The residue that gives this site its character is a cysteine. It sits in an exposed loop, followed directly by glycine, phenylalanine and serine, and this CGFS motif is the hallmark of the glutaredoxins that use that cysteine to help hold iron-sulfur clusters. Around it the surface is mixed: greasy patches from the phenylalanine and a nearby leucine, a tryptophan-proline-threonine stretch in another loop, and a good number of lysines and arginines. The target is a glutaredoxin domain-containing protein from Dictyostelia, and the sequence here may be just one domain of it.

Target: MNRYLFKVGTQTTSFLLRSNNQVFRSFSTEKKSILETIDQQVKGNPLVLYMKGTPSAPQCGFSNTVVRILEAEGVGKYESHNVLENDELRDGIKKYGEWPTIPQVYIKGELVGGADIMLNLYKSGELSKMLQDAGIIKN

The binder is a 74-residue helical minibinder. Helix 1 lies along the target's 65–72 and 115–123 helical stretches, helix 2 covers the cysteine loop and the basic patch, and a loop after helix 2 also reaches the cysteine side.

Starting binder: SPASSRREELARMLEGQEEIMDLIREYARRRGMSREEYFRFIEDLEDLQMRRHPGRFPAEDYYRFLEELRRILP

Structure prediction before any mutation:
């Protein structure tokens, strides 16, 4: 039993329970690593976009390009994360994907690519097939 | 039709973005940028663009940006 927490001077059962609850909640609310967070995001959603800005307000041309490609494919709402709000996320996604630039598109937990790759897949028709196979758009 | 008009608009926007990406790659190629230099250059360009043209980025605005950078990045 990790009971030092009742040591605001000494220990009591009710004081320990309050201290335990505070310590436990504080300890249990320590942040996950950014890599664990990203892994949960990409595996928990069929389509995830890491971008500069938001789909309604892209902040950079390459991020805007991906948003427009997804619009052209008829994609509805999807999970997106604005890396400009969080430097740890911005650095973490580059490490997680082993890809040094933003944006990054994940489909069914796998990195598809950034703006260049997405544009090539769009032009070839392969992106439509990937999105259909993933259940993100209908045939 | 409205759906056809939006599709045409998106096609023009994406063609413009592709032209901008081609220009950026060609500039980097002529400068002999290493892969790492290229990625830093991309980050710097987007940071400058965010300060100058926050929000939505039509292809013509990005192209104007790139032209100005060509003048100052020998």
């Amino acid at each position: 039993m990790n009971r030092y927490l009742f040591k605001v001077g000494t220990q009591t059962t009710s004081f320990l329970l309050r201290s335990n609850n505070q310590v436990f909640r504080s300890f249990s609310t320590e942040k996950k690593s950014i890599l664990e967070t990203i892994d949960q995001q990409v595996k928990g959603n069929p389509l995830v976009l890491y971008m500069k800005g938001t789909p309604s307000a892209p902040q950079c041309g390459f991020s805007n390009t991906v948003v427009r490609i997804l619009e052209a494919e008829g994609v509805g709402k999807y999970e997106s994360h604005n890396v400009l709000e969080n430097d740890e996320l911005r650095d973490g996604i580059k490490k997680y994907g082993e890809w040094p630039t933003i944006p990054q598109v994940y489909i069914k937990g796998e990195l598809v690519g950034g703006a260049d790759i997405m544009l090539n897949l769009y032009k070839s028709g392969e992106l439509s097939k990937m999105l259909q196979d993933a259940g993100i758009i209908k045939n | 039709s409205p759906a056809s008009s939006r599709r045409e608009e998106l096609a023009r926007m994406l063609e413009g973005q592709e032209e901008i990406m081609d220009l950026i790659r060609e500039y980097a190629r002529r400068r002999g940028m290493s892969r790492e230099e290229y990625f830093r250059f991309i980050e710097d360009l987007e940071d400058l663009q965010m300060r100058r043209h926050p929000g939505r980025f039509p292809a013509e605005d990005y192209y104007r940006f790139l032209e100005e950078l060509r003048r100052i990045l020998p």

Everything here is computed, not measured: the structures are models, and each verdict on binding reflects how favorably a structure prediction model rates that variant's interface. In each trial the edits are made on the parent, meaning the best-ranked design at that point.

Trial 1 is Q49V+R56E. Q49, on binder helix 2, hydrogen-bonds to the backbone of target G61, right beside the cysteine. R56, in the binder's loop, has no steady contact with the target. The pair is computed to be unfavorable, so the parent stays. V49 touches nothing steadily, and neither does E56. A likely reason is that valine has no polar group in its side chain to replace the lost hydrogen bond, though R56E isn't separated from it.

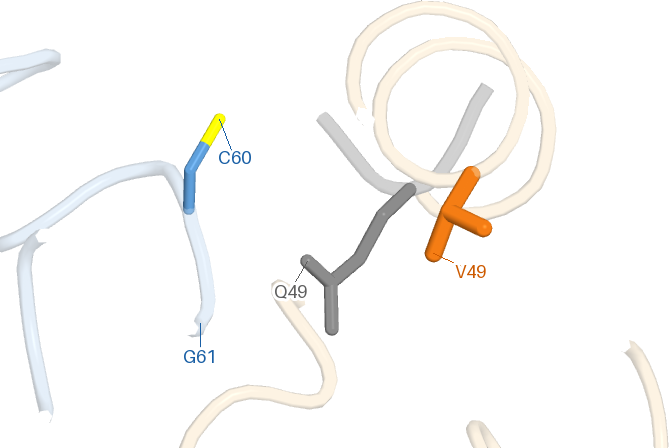
Close-up of Q49V, with the old side chain in gray, the new one in orange, and target residues C60 and G61 in blue. Dashes in these pictures mark polar contacts in a single prediction; the text goes by what most predictions agree on, which may be fewer bonds.

Trial 2 is M21Q+P54L. M21 sits on binder helix 1 and packs against target F62, A115, D116 and L119. P54 is in the loop and makes no steady contact. This combination is predicted to be very harmful, and the parent is kept. The model no longer settles on a clear placement for the binder, so there are no new contacts to interpret. Putting a polar amide where methionine meets F62 and L119 may be part of the problem, but P54L could contribute too.

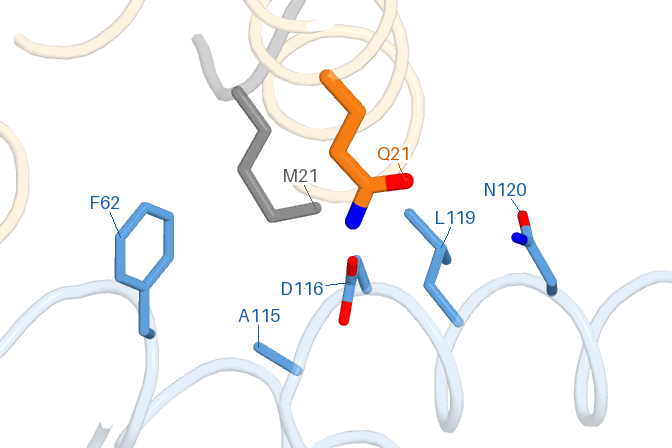
Close-up of M21Q, with target residues F62, A115, D116, L119 and N120.

Trial 3 returns to the same methionine with M21V+R35K. M21 has the four contacts just described, while R35, on helix 2, only grazes target W99. The outcome is computed to be unfavorable, and the parent is unchanged. V21 still packs on F62 but loses A115, D116 and L119. K35 has no steady contact, although binder D47 picks up a salt bridge with target K52. Valine is greasy but shorter than methionine, which probably explains the reduced coverage.

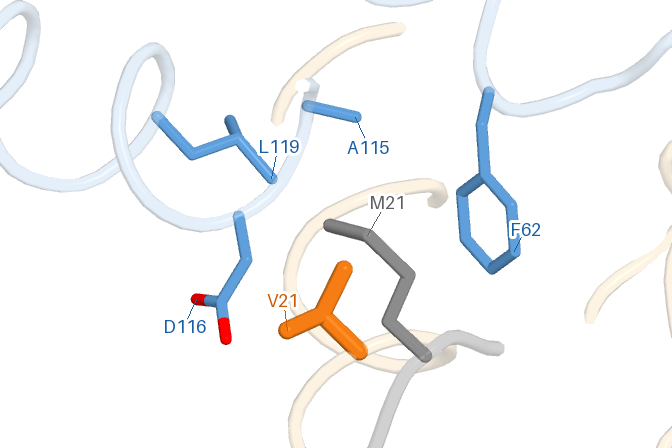
Close-up of M21V, with target residues F62, A115, D116 and L119.

Trial 4 is E18D+M50F. On helix 1, E18 forms a salt bridge with target K123 and packs on K123 and L119. On helix 2, M50 packs against Q59, C60 and L84, so it covers the cysteine directly. Together the edits are predicted to be very harmful; the parent remains. The binder has no reliably modelled position here, so the contacts can't say which edit matters more. One possibility is that phenylalanine's rigid ring suits the space by the cysteine less well than flexible methionine.

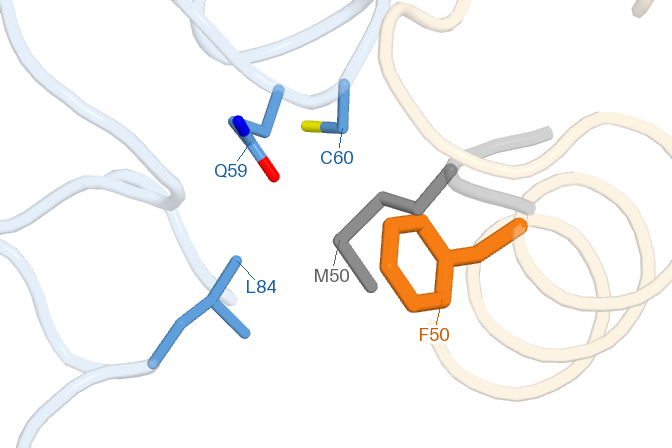
Close-up of M50F, with target residues Q59, C60 and L84.

Trial 5 is R6Q+L10S, both on helix 1. R6 pairs with target E71 but also sits near target R68, which carries the same charge. L10 packs on R68, E71 and A72. The pair is computed to be unfavorable, and the parent carries on. Q6 now only brushes E71. S10 stays against R68 and A72 and gains a hydrogen bond to E71, while I24 elsewhere picks up F62. The likely cost is lost charge pairing at 6 and lost greasy surface at 10, in proportions this trial can't divide.

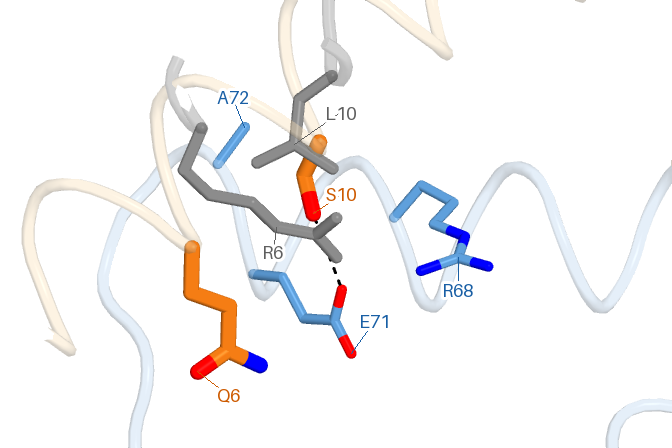
Close-up of R6Q and L10S, with target residues R68, E71 and A72.

Trial 6 is F39N+F57L. F39, on helix 2, packs on target P100 and T101. F57, in the loop, packs on P58, Q59 and C60. The verdict is strongly unfavorable, so neither edit is kept. N39 still lies against P100 and T101, and L57 keeps Q59 and C60 but gives up P58. A polar asparagine is probably a poor stand-in for an aromatic ring against proline, but the share owed to F57L is unknown.

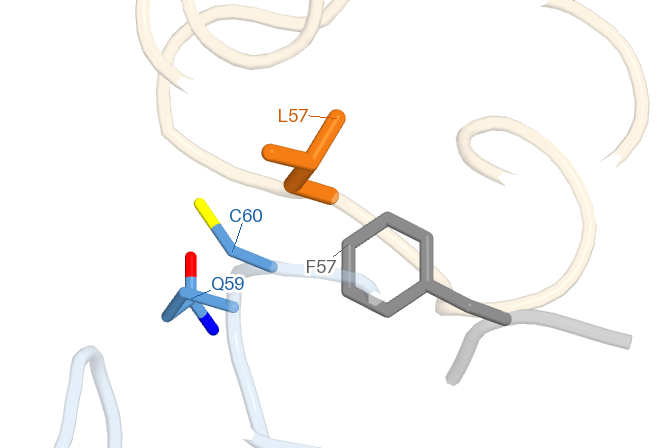
Close-up of F57L, with the old binder laid onto the new pose and target residues Q59 and C60 shown.

Trial 7 is E43D+M50L. E43 is the binder's main charged anchor: from helix 2 it forms salt bridges with target K52, R90 and K94. M50 has the cysteine-side contacts described in trial 4. This version is predicted to be harmful, and the parent holds. Yet D43 keeps all three salt bridges and adds packing on T101, and L50 keeps all of M50's contacts. The losses are elsewhere: R6 drops its salt bridge with E71, and F57 no longer packs on C60. The contacts at the edited positions don't explain the result.

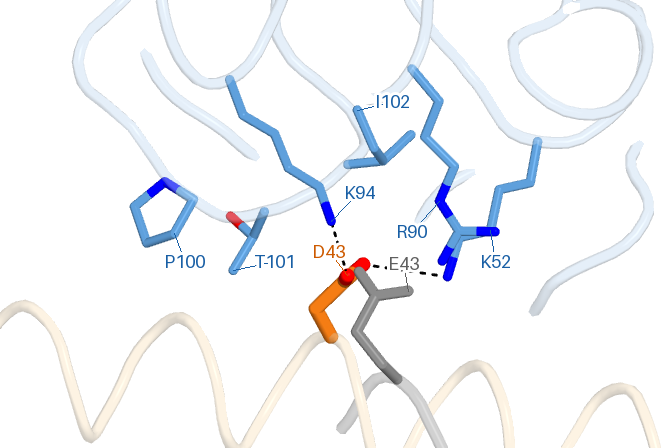
Close-up of E43D, with target residues K52, R90, K94, P100, T101 and I102.

Trial 8 is E43K+Q49L. It changes the same charged anchor, with its three basic partners, and the Q49 side chain that hydrogen-bonds to the G61 backbone. The result is computed to be strongly unfavorable; the parent is untouched. No trustworthy pose comes out of the model. The simplest inference is charge: a lysine at 43 would face two target lysines and an arginine, so attraction becomes repulsion. Q49L may add to the damage.

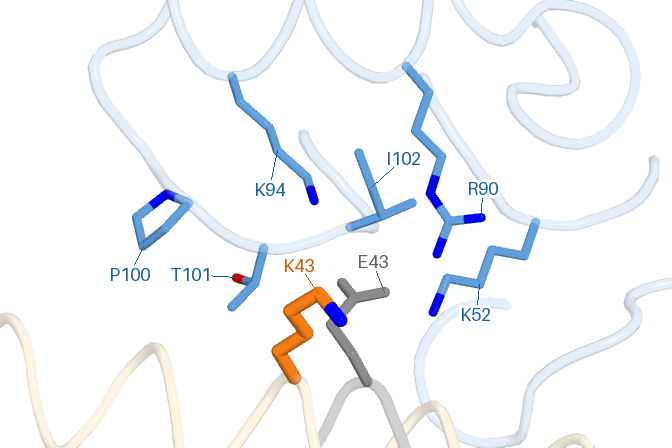
Close-up of E43K, with target residues K52, R90, K94, P100, T101 and I102.

Trial 9 is E18V+E43D. E18 brings its salt bridge with K123 and its packing on L119 and K123; E43 again brings its three salt bridges. This pair is predicted to be very harmful, and the parent stays in place. V18 keeps only L119. D43 keeps K52 and K94 but loses R90, and F57 lets go of P58. Valine can't pair with a lysine's charge, which likely hurts at 18, but E43D changes at the same time.

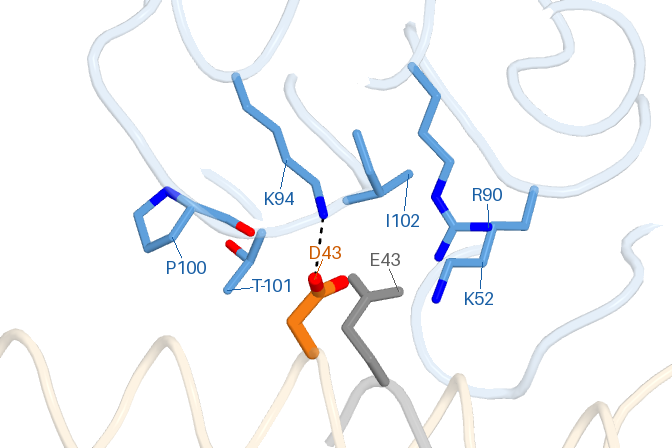
Close-up of E43D, with target residues K52, R90, K94, P100, T101 and I102.

Trial 10 is E8R+L10F, on helix 1. E8 has no steady contact with the target. L10 packs on R68, E71 and A72. The combination is computed to be highly favorable, and both edits are carried forward into a new parent. F10 packs on R68, I69, A72 and Y122, trading E71 for two greasier neighbors. R8 still touches nothing steadily. Elsewhere, E9 gains a salt bridge with R68, and both L14 and Q17 reach L119. The larger aromatic side chain probably covers more of this surface, although E8R isn't tested apart from it.

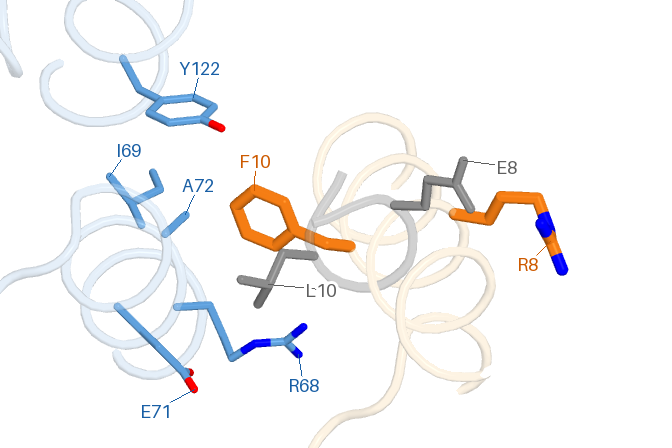
Close-up of E8R and L10F, with target residues R68, I69, E71, A72 and Y122.

Trial 11 is I42V+F57L on that new parent. I42, on helix 2, now packs on target T101. F57 packs on P58, Q59, C60, G61 and N64, and its own backbone hydrogen-bonds to N64. The change is predicted to be harmless, with no real gain, so the parent isn't replaced. V42 still packs on T101. L57 keeps C60, N64 and the backbone hydrogen bond but drops P58, Q59 and G61. Both replacements stay greasy, which may be why the pair is tolerated.

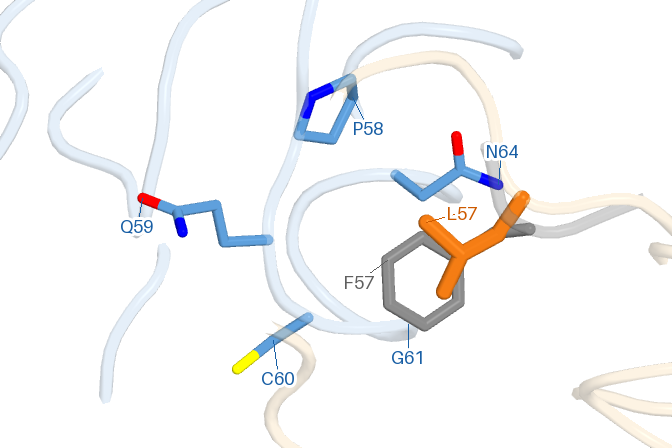
Close-up of F57L, with target residues P58, Q59, C60, G61 and N64.

Trial 12 is M13K+E46L. M13, on helix 1, packs on target R68. E46, on helix 2, forms a salt bridge with K52 and packs on K52, C60 and F62. This one is computed to be strongly unfavorable, and the parent stands. The predicted complex loses its definition, so no new contacts can be trusted. Charge offers a plausible reason on both sides: K13 would put a positive charge near R68, and L46 can't pair with K52.

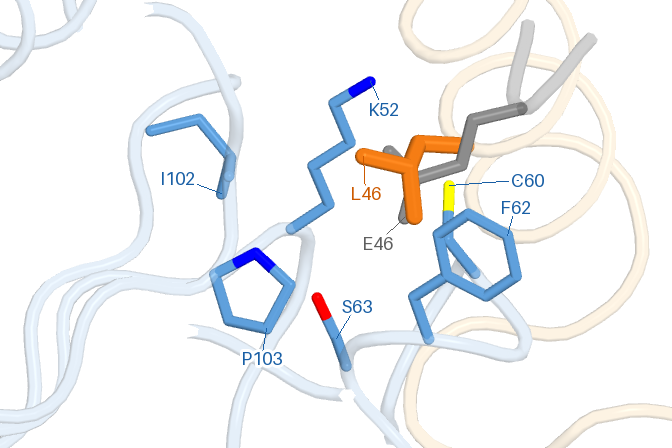
Close-up of E46L, with the variant laid onto the earlier design's pose and target residues K52, C60, F62, S63, I102 and P103 shown.

Trial 13 is E9L+Q17E, both on helix 1. E9 holds the salt bridge with R68 that appeared in trial 10. Q17 packs on F62, T65 and L119 and hydrogen-bonds to T65. Together they are predicted to be very harmful, leaving the parent as it is. L9 has no steady contact. E17 keeps F62, T65 and the hydrogen bond but loses L119, while L14 drops I69 and F57 drops P58. The lost charge pairing with R68 is a likely contributor, but Q17E can't be cleared.

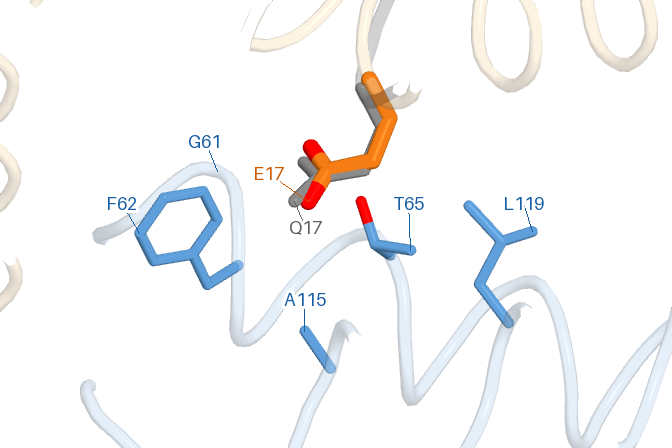
Close-up of Q17E, with target residues G61, F62, T65, A115 and L119.

Trial 14 is E46Q+F57L. E46 has its salt bridge with K52 and its packing on K52, C60 and F62. F57 has the broad loop contacts listed in trial 11. The pair is computed to be favorable, and both edits enter the parent. Q46 hydrogen-bonds to K52 and to the backbone of I102 while still packing on C60 and F62. L57 keeps P58, C60, N64 and the backbone hydrogen bond. M50 also picks up Q59, while Q17 loses its hydrogen bond to T65 and E18 loses its packing on L119 and K123. Glutamine's neutral, polar side chain seems able to replace the salt bridge with hydrogen bonds, but the gain belongs to the pair.

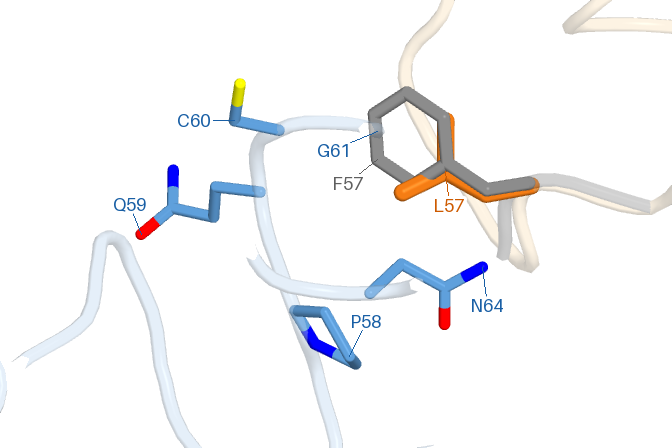
Close-up of F57L, with target residues P58, Q59, C60, G61 and N64.

Trial 15 is I24L+F39Y. I24, on helix 1, only skims target F62. F39 now packs on W99, P100 and T101. The outcome is predicted to be very harmful, and the parent is retained. That's surprising at position 39, because Y39 keeps all three contacts and adds a hydrogen bond to D116. L24 skims F62 just as before. Elsewhere, Q49 loses the G61 backbone and M50 loses C60, while I42 swaps T101 for F62. The contacts at the edited positions don't account for the size of the drop.

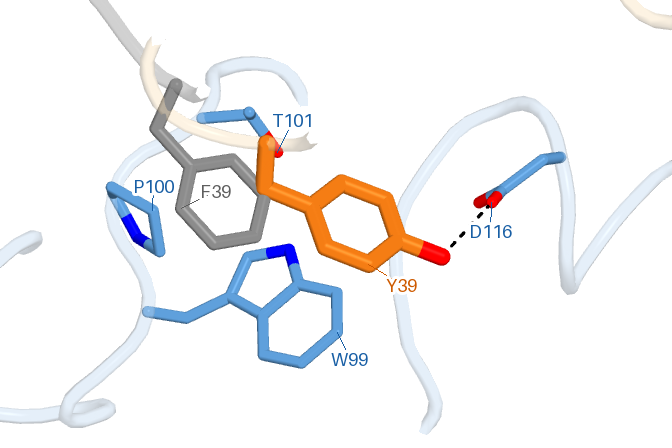
Close-up of F39Y, with target residues W99, P100, T101 and D116.

Trial 16 is L14P+I42A. L14 sits within helix 1 and packs on I69, L119 and Y122; I42 packs on T101. Computed to be strongly unfavorable, the pair is dropped and the parent continues. The model gives no dependable placement. Proline tends to disrupt helices, so L14P is a reasonable suspect, but I42A also trims away greasy surface.

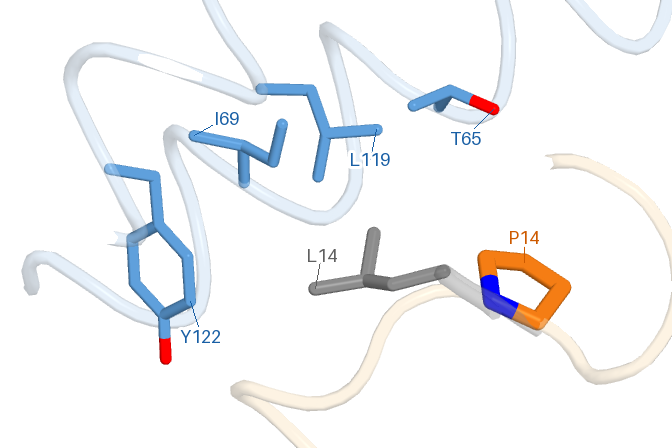
Close-up of L14P, with the variant laid onto the earlier design's pose and target residues T65, I69, L119 and Y122 shown.

Trial 17 is F39D+I72L. F39 packs on W99, P100 and T101, while I72, on helix 3, has no steady target contact. The edits are predicted to be very harmful, and the parent is kept. D39 retains only P100, and L72 still touches nothing steadily. F10 and L14 both lose I69, and M50 loses Q59. A small charged side chain probably can't replace a large aromatic one against tryptophan and proline.

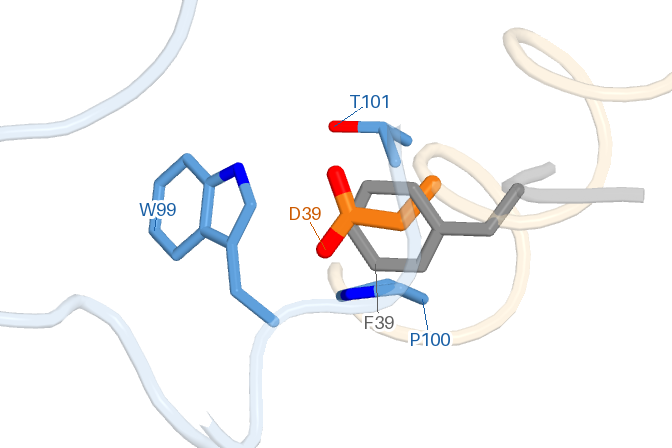
Close-up of F39D, with target residues W99, P100 and T101.

The overall best is therefore the parent set in trial 14: the starting binder plus E8R+L10F+E46Q+F57L. It is computed to be far more favorable than the start, with a confidently modelled interface. Whether it binds in reality is unknown.

Final binder: SPASSRRREFARMLEGQEEIMDLIREYARRRGMSREEYFRFIEDLQDLQMRRHPGRLPAEDYYRFLEELRRILP

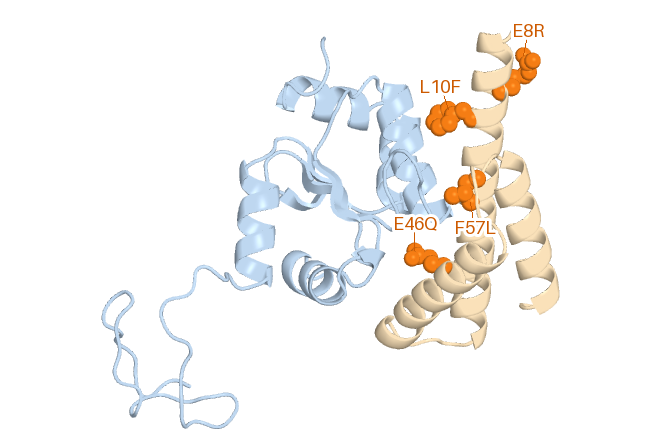
The whole final complex, with the target in pale blue, the binder in pale orange, and the side chains that differ from the start as orange spheres.

So what does this target want? On helix 1, the predictions favor a greasy face. F10 covers R68, I69, A72 and Y122, and L14 and M21 continue that face toward L119, F62 and D116. Serine at 10, and glutamine or valine at 21, all appear in trials that lose ground. At the far end, E18 and R25 form salt bridges with target K123 and D116. Neither replacement at 18 helps, though both come with a second edit.

On helix 2, the predictions favor an acid at 43 facing K52, R90 and K94. Glutamate is the safer choice: aspartate can keep those salt bridges but ranks lower in both its trials, and lysine fares very badly alongside Q49L. Position 39 favors phenylalanine against W99, P100 and T101; asparagine, aspartate and even tyrosine all sit in strongly unfavorable pairs. Around the cysteine, keep methionine at 50 and a side chain at 49 that can hydrogen-bond to the G61 backbone. Position 46 favors a polar side chain that can reach K52, with glutamine doing well and leucine appearing in a failed pair. Position 57 accepts leucine on the improved parent, so a full aromatic ring isn't essential there.

What to avoid is fairly consistent: positive charge facing the basic patch, polar or shortened side chains on the greasy face, and proline inside helix 1. Most of these lessons come from paired edits, so treat them as leanings of the model and test single changes before relying on any one of them.